# Reading an antibody interface on thioredoxin

The starting design is an antibody Fv set against thioredoxin from Actinomycetes, with loops from both its heavy chain (HC) and light chain (LC) meeting the target. Every structure and binding effect here is a computer prediction, and none has been measured.

Target sequence: MAPKPVDALTETAFPDRVLAAETPVLIQFWAPWCAPCRMMTPIVEQIAEEQKGHLDVVKVNVDDEPALAIQHGVSSIPAFIVYADGERKEQWVGASPKPVLERTLAAYLR

Starting design: VH: QVQLVQSGAEVKKPGASVKVSCKAFGYGFTSNLVHWVRQAPGQGLEWVGWIHLYFGATRYAQKFQGRVTMTRDTSISTAYMELSRLRSDDTAVYYCARRHRVRGRLEESWGQGTMVTVSS VL: DIQMTQSPSSVSASVGDRVTIACQASQYNSNHVNWYQQRPGKAPQLLIYKATILRSGVPSRFSGSGSGTDFTLTINSLQPEDFATYYCQQTLLSPRTFGGGTKLEIK

Structure prediction before any mutation:
């Protein structure tokens, strides 16, 4: 079963999609030129499908949305941020295997 | 236990303003969003807007843009909705609603409603 | 704005019946739909969020399904306390539009 692509997040949609989200939100900051970011794509898509209903997953192309990257202090990619209840809960940089990412998210998924 | 208590019923003339309050009681709130929803007599639910209590960000339904202002005073756990230039078709019960989590489960509390009657 | 078209506007049913209520979003909404129950004279109560997830304490006879634009609320084996008005709501983007409601009445 192939996971669906993760939605792109824009600055305009950020308040509704992230601040007002009804579940925790995982944000991946990425770019097409970033090979480690592209390696994370299938992992993030798998997690989004597996946690559908319990986690929202969105991605930010830093070339298209530089203001979101600046606002979050993103200077290296891939970068990941977890929001829950309208508050930033976690932020980290770097690709990781799926189990490592899942362990980081576990606190927010129960 | 979480409760939302709203200010009492208001009777207003057309052209006036009304400010409805929504005070939160209890602990364990994790959500910072307060929604306002209204319901005219015999009618369905209508979303008015939301306010983010921490950042102060707001979103309003287009029909209320320019007439509604949502504010908060976090020191007393209270959100407000002010509607100006009232018309008879603003007669409705106005509800506040707030999301929170209990042991990771999403929960939602609603205020008891505030009847606002606009009549000449 | 995303509009929610809810049908039917009313339904008459007997205790024990299975009832299905539909909502259609005017554009793609993924799974950002809530369902509410409202008893006469009371504030609405959340039943289901994210299209399919029951709020804690909601009986398992309630279920939600759908993704994209077409969503349903199903009540299996209707009970006397289920006679109320039901609303869907989209929550993807503001305005967080409600459907027109479905009044569920005893036959």

Numbering runs sequentially along each chain rather than by an antibody scheme. Binder residues carry HC or LC, and all others belong to the target.

The Fv sits over a short target helix and its neighboring loops. HC Trp50 lies against Pro15, Asp16 and Ala20, and both it and LC Ser94 hydrogen-bond to Asp16. HC His52 and HC Phe55 cover Leu19. Around this patch, salt bridges join HC Arg99 to Glu22, HC Arg101 to Asp85, and LC Lys50 to Asp56.

Each step makes one or more swaps in the incumbent, the best design so far, and is judged against it.

## The light chain near Glu22 and Lys52

Step 1, LC p.Asn34Asp, is predicted to be neutral. The original CDR-L1 amide hydrogen-bonds to Glu22, whereas aspartate, sharing that residue's negative charge, finds no lasting partner. LC Thr91 also lets go of Glu22. These contacts appear dispensable, but with nothing gained, the incumbent stays.

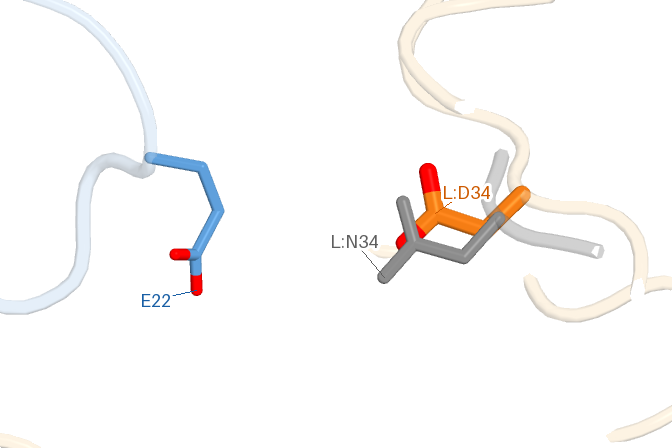
LC p.Asn34Asp beside target Glu22, with the old side chain gray, the new one orange and target residues blue. Throughout, dashed lines are the polar contacts of just the one model drawn; the text counts only contacts that most of the models share.

In step 2, LC p.Asn31Trp ranks worse. The CDR-L1 asparagine only grazes Lys52 and Gly53. Tryptophan rests against Lys52, but LC Lys50 and LC Ile53 come away from Gly53, and LC Asn34 loses its bond to Glu22. The bulky ring may cost its neighbors more than it contributes, and it is dropped.

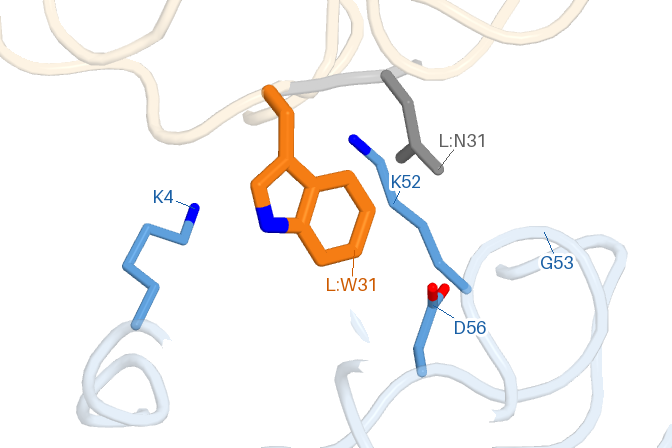
LC p.Asn31Trp with target Lys4, Lys52, Gly53 and Asp56.

## The heavy chain at the target's tail and Leu19

Step 3 tries HC p.Gly104Glu, and the ranking hardly moves. Glycine at this CDR-H3 position has no persistent contact, and glutamate merely brushes Ala107, probably too marginal a touch to matter. Elsewhere, HC Phe55 slips off Leu19. Glycine is retained.

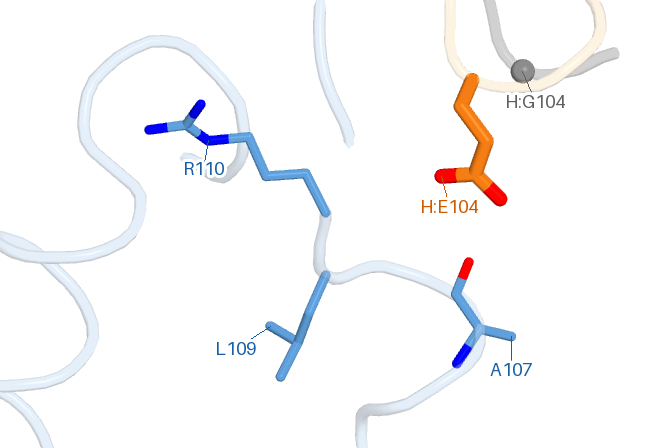
HC p.Gly104Glu near target Ala107, Leu109 and Arg110.

HC p.Leu33Phe, in step 4, performs about as well as the incumbent in silico. Leucine in CDR-H1 contacts Ala20, and the larger phenylalanine reaches Leu19 too, while LC Arg96 gains a salt bridge to Glu22. A ring suits this nonpolar surface, yet the added contacts bring no clear advantage, so leucine stays.

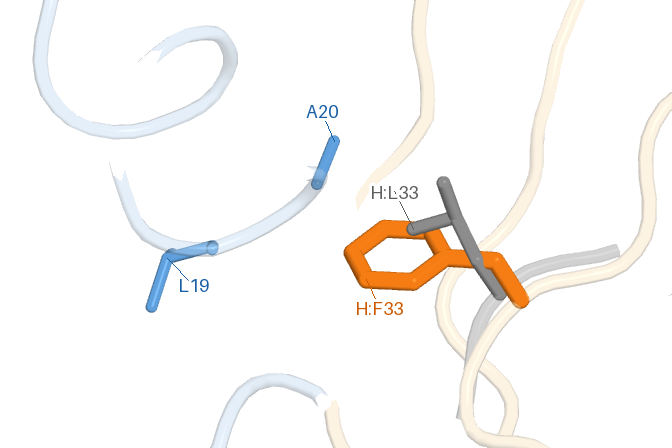
HC p.Leu33Phe with target Leu19 and Ala20.

Step 5, HC p.Phe55Tyr, is favored by the calculation and becomes the incumbent. Both rings lie against Leu19 from CDR-H2, so the contacts do not explain the gain. Possibly the hydroxyl suits a partly exposed position while the ring preserves the hydrophobic contact.

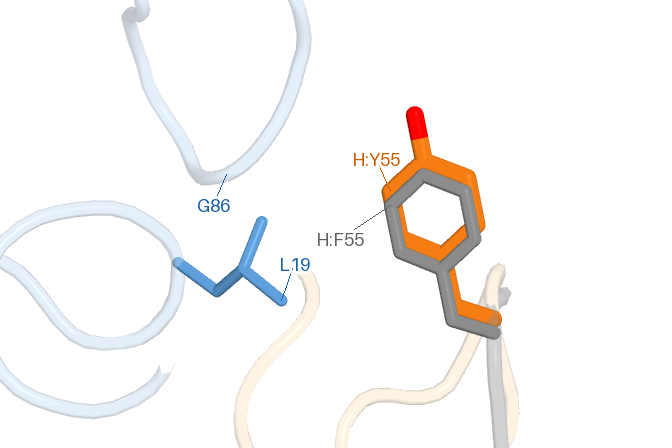
HC p.Phe55Tyr beside target Leu19 and Gly86.

## Asp16 and the surrounding loops

With LC p.Ser94Met in step 6, the design ranks far worse. This CDR-L3 serine hydrogen-bonds to Asp16 through both backbone and side chain, whereas methionine only skims Asp16 and Ala20. The pose shifts, separating HC Trp50 from Asp16 and HC Arg59 from Pro15. New contacts form, including HC Tyr55 to Tyr83 and HC Arg59 to Asp16, but do not compensate. A small hydrogen-bond donor seems to help position the whole Fv, and serine is kept.

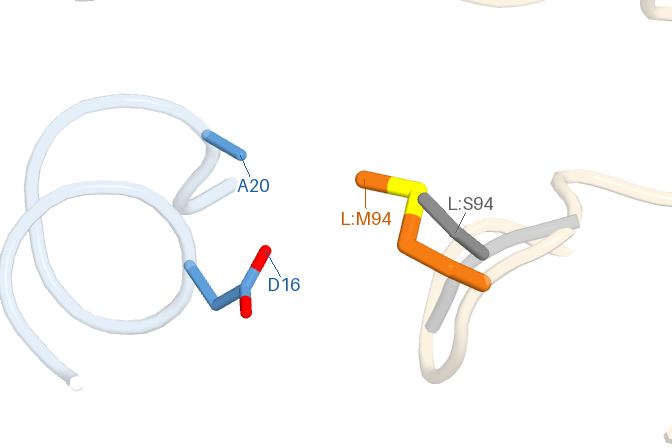
LC p.Ser94Met with target Asp16 and Ala20, the old binder superimposed on the new pose.

The calculation is indifferent to step 7, LC p.Ile53Thr. In CDR-L2, isoleucine's packing against Gly53 gives way to a hydrogen bond with that residue's backbone, plausibly an even trade. Elsewhere, HC Arg101 gains a salt bridge to Asp85 and HC His52 leaves Gly86. The incumbent stands.

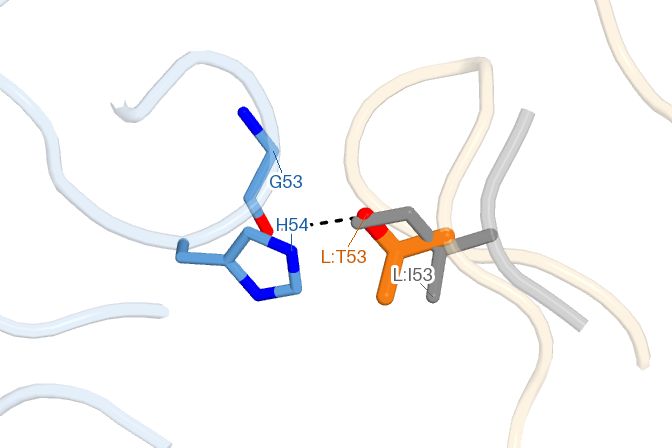
LC p.Ile53Thr next to target Gly53 and His54.

Step 8, HC p.Tyr54Lys, is predicted to be beneficial and is carried forward. The CDR-H2 tyrosine has no stable target contact, while lysine lies along Glu87. A flexible, positive side chain beside an acidic one is a likely reason for the gain.

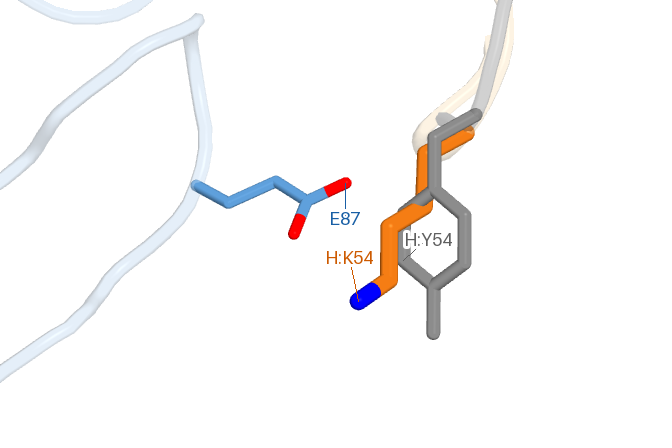
HC p.Tyr54Lys beside target Glu87.

In step 9, LC p.Arg96Tyr ranks about level with the incumbent. Arginine in CDR-L3 donates a hydrogen bond to the Ala20 backbone. Tyrosine instead bonds to Asp16 and leans against it, while HC Trp50 loses its packing there. The swap seems only to redistribute contacts and is not adopted.

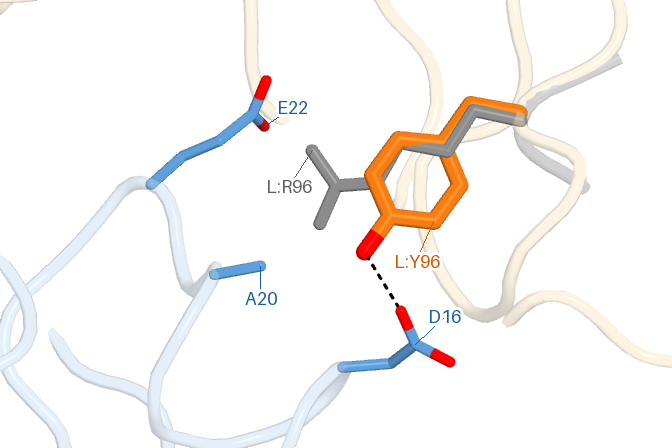
LC p.Arg96Tyr with target Asp16, Ala20 and Glu22.

## The salt bridges to Asp85 and Asp56

Step 10 combines HC p.Arg101Val + HC p.Gly104Lys, with a neutral predicted effect. Valine replaces a salt bridge to Asp85 with a glancing contact, and lysine finds no partner where glycine had brushed Arg110. LC Thr91 also loses its bond to Glu22. This CDR-H3 bridge looks nonessential, although one swap could be masking the other. Neither is kept.

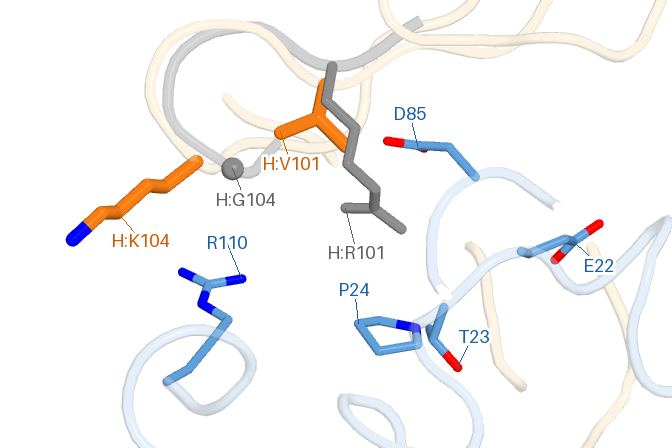
HC p.Arg101Val + HC p.Gly104Lys with target Glu22, Thr23, Pro24, Asp85 and Arg110.

LC p.Lys50His, step 11, makes the design less likely to bind, by the model. Histidine preserves this CDR-L2 position's contacts with Thr23 and Gly53, adds one with Glu22, and hydrogen-bonds to the Gly53 backbone. However, it is shorter than lysine and mostly uncharged, and the salt bridge to Asp56 disappears. That loss probably outweighs the additions, and lysine remains.

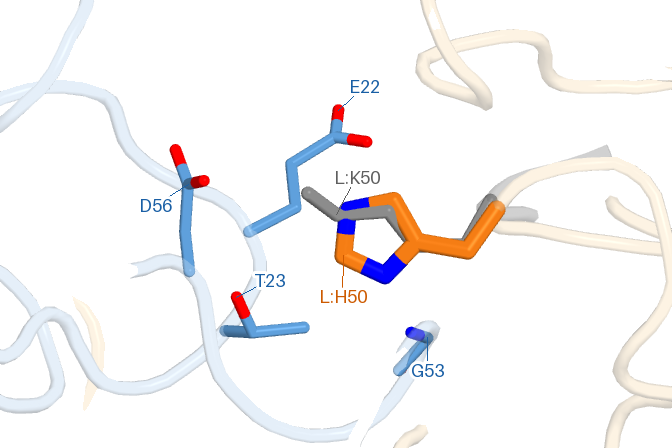
LC p.Lys50His among target Glu22, Thr23, Gly53 and Asp56.

## The helix face around Pro15

Step 12, HC p.Ala57Ile + LC p.Asn29Ile, outperforms the incumbent in silico and replaces it. In CDR-H2, alanine lightly touches Leu19, and isoleucine extends that faint contact to Pro15. The CDR-L1 position has no steady contact in either form. Extra nonpolar cover over the helix may help, but the contacts say little, and neither swap can be credited alone.

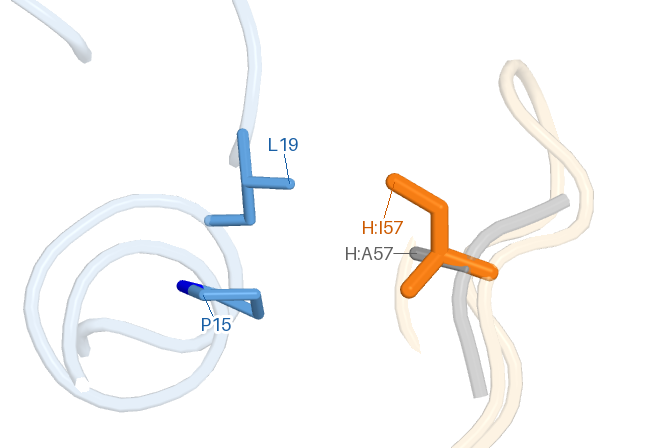
HC p.Ala57Ile near target Pro15 and Leu19.

In step 13, HC p.Trp50Pro is predicted to be strongly deleterious. The CDR-H2 tryptophan spans Pro15, Asp16 and Ala20 and hydrogen-bonds to Asp16, and proline does none of this. HC His52 and HC Tyr55 also lose Leu19, and LC Leu93 loses Arg17, although HC Arg59 gains a salt bridge to Asp16. Removing the broad ring likely hollows out the interface, and proline may distort the backbone too. The swap is discarded.

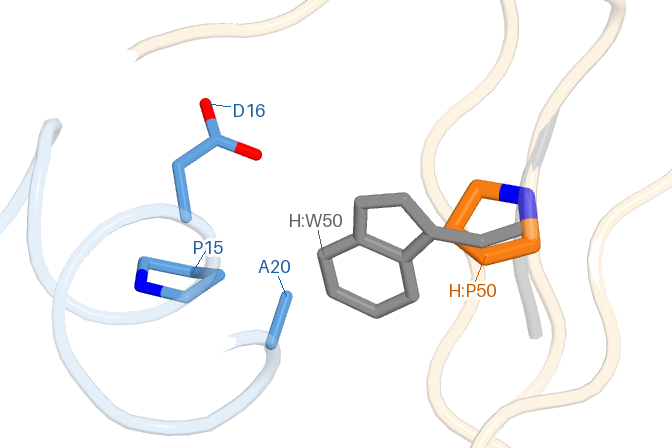
HC p.Trp50Pro with target Pro15, Asp16 and Ala20.

## Gly53, Glu22 and the adjoining helix

Step 14 pairs LC p.Asn34Lys + LC p.Ile53Tyr and leaves the ranking essentially unchanged. Lysine turns the hydrogen bond with Glu22 into a salt bridge, while tyrosine keeps the packing against Gly53 and His54 and bonds to the Gly53 backbone. Further bonds form to the backbones of Ala21 and Lys52, but HC Glu108 approaches the like-charged Glu22, and HC Asn32 loses packing against Glu87. Gains and costs may cancel, and the incumbent holds.

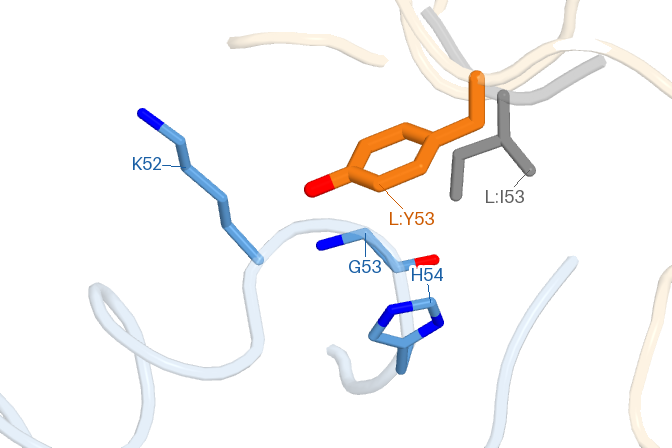
LC p.Ile53Tyr beside target Lys52, Gly53 and His54.

HC p.Arg99Pro ranks better in step 15 and joins the incumbent. Arginine lies against Glu22 and forms a salt bridge with it, whereas proline has no lasting target contact. HC Leu106 now meets Glu22, and HC Glu108 sits close to that same negative charge. These contacts do not readily explain the improvement, though proline might hold CDR-H3 in a useful shape.

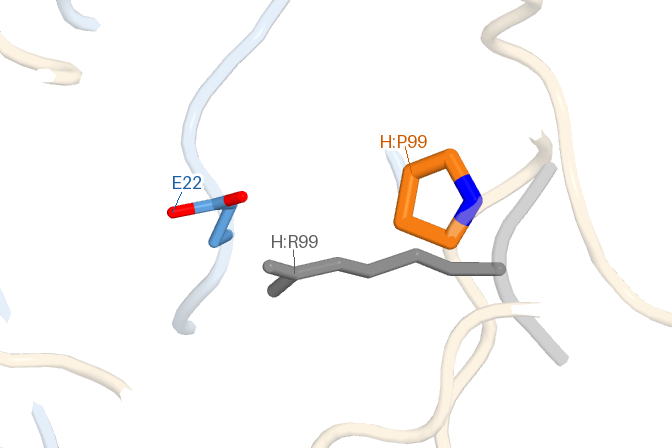
HC p.Arg99Pro near target Glu22.

Step 16, HC p.Leu33Phe + HC p.Arg103Tyr, underperforms in silico and is set aside. Phenylalanine again adds Leu19 to the Ala20 contact, while tyrosine in CDR-H3 grazes Arg110 just as arginine does. The contacts reveal no cause. Step 4 casts some suspicion on the tyrosine, but the incumbent has changed since then, so either swap could be responsible.

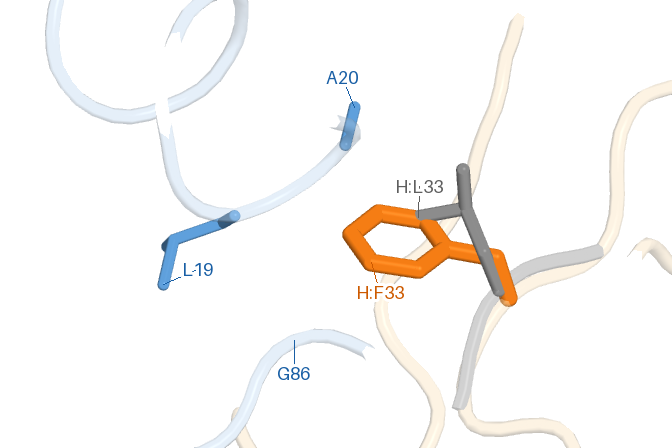
HC p.Leu33Phe with target Leu19, Ala20 and Gly86.

## The whole interface

The best design overall is the incumbent from step 15, which ranks far better than the start and has a confidently predicted interface. It carries HC p.Tyr54Lys + HC p.Phe55Tyr + HC p.Ala57Ile + HC p.Arg99Pro + LC p.Asn29Ile.

Final design: VH: QVQLVQSGAEVKKPGASVKVSCKAFGYGFTSNLVHWVRQAPGQGLEWVGWIHLKYGITRYAQKFQGRVTMTRDTSISTAYMELSRLRSDDTAVYYCARPHRVRGRLEESWGQGTMVTVSS VL: DIQMTQSPSSVSASVGDRVTIACQASQYISNHVNWYQQRPGKAPQLLIYKATILRSGVPSRFSGSGSGTDFTLTINSLQPEDFATYYCQQTLLSPRTFGGGTKLEIK

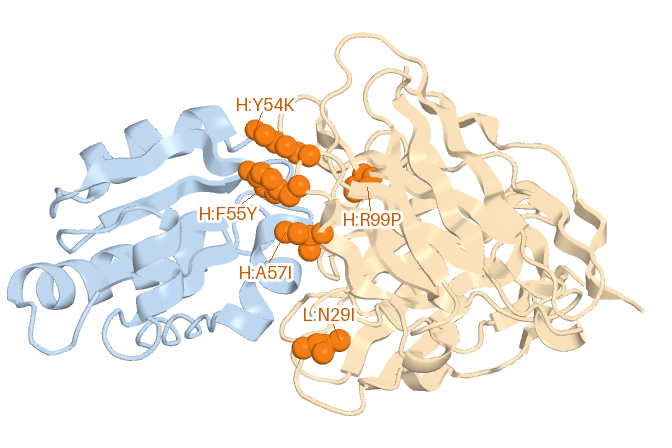
The final complex, with the target pale blue, the binder pale orange and side chains that differ from the start as orange spheres.

Against this target, the predictions favor keeping three anchors: a broad aromatic at HC 50 over the helix, a small hydrogen-bond donor at LC 94 for Asp16, and a long, positive side chain at LC 50 for Asp56. Around them, they prefer tyrosine at HC 55 against Leu19, lysine at HC 54, which forms a salt bridge with Glu87 in the final model, and proline at HC 99. The isoleucines at HC 57 and LC 29 are supported only as a pair.

The calculation tolerates the swaps tried at LC 34, LC 53 and LC 96, but disfavors a bulky ring at LC 31 and the combination of HC Phe33 with HC Tyr103. Above all, it argues against trading an anchor for extra contacts nearby.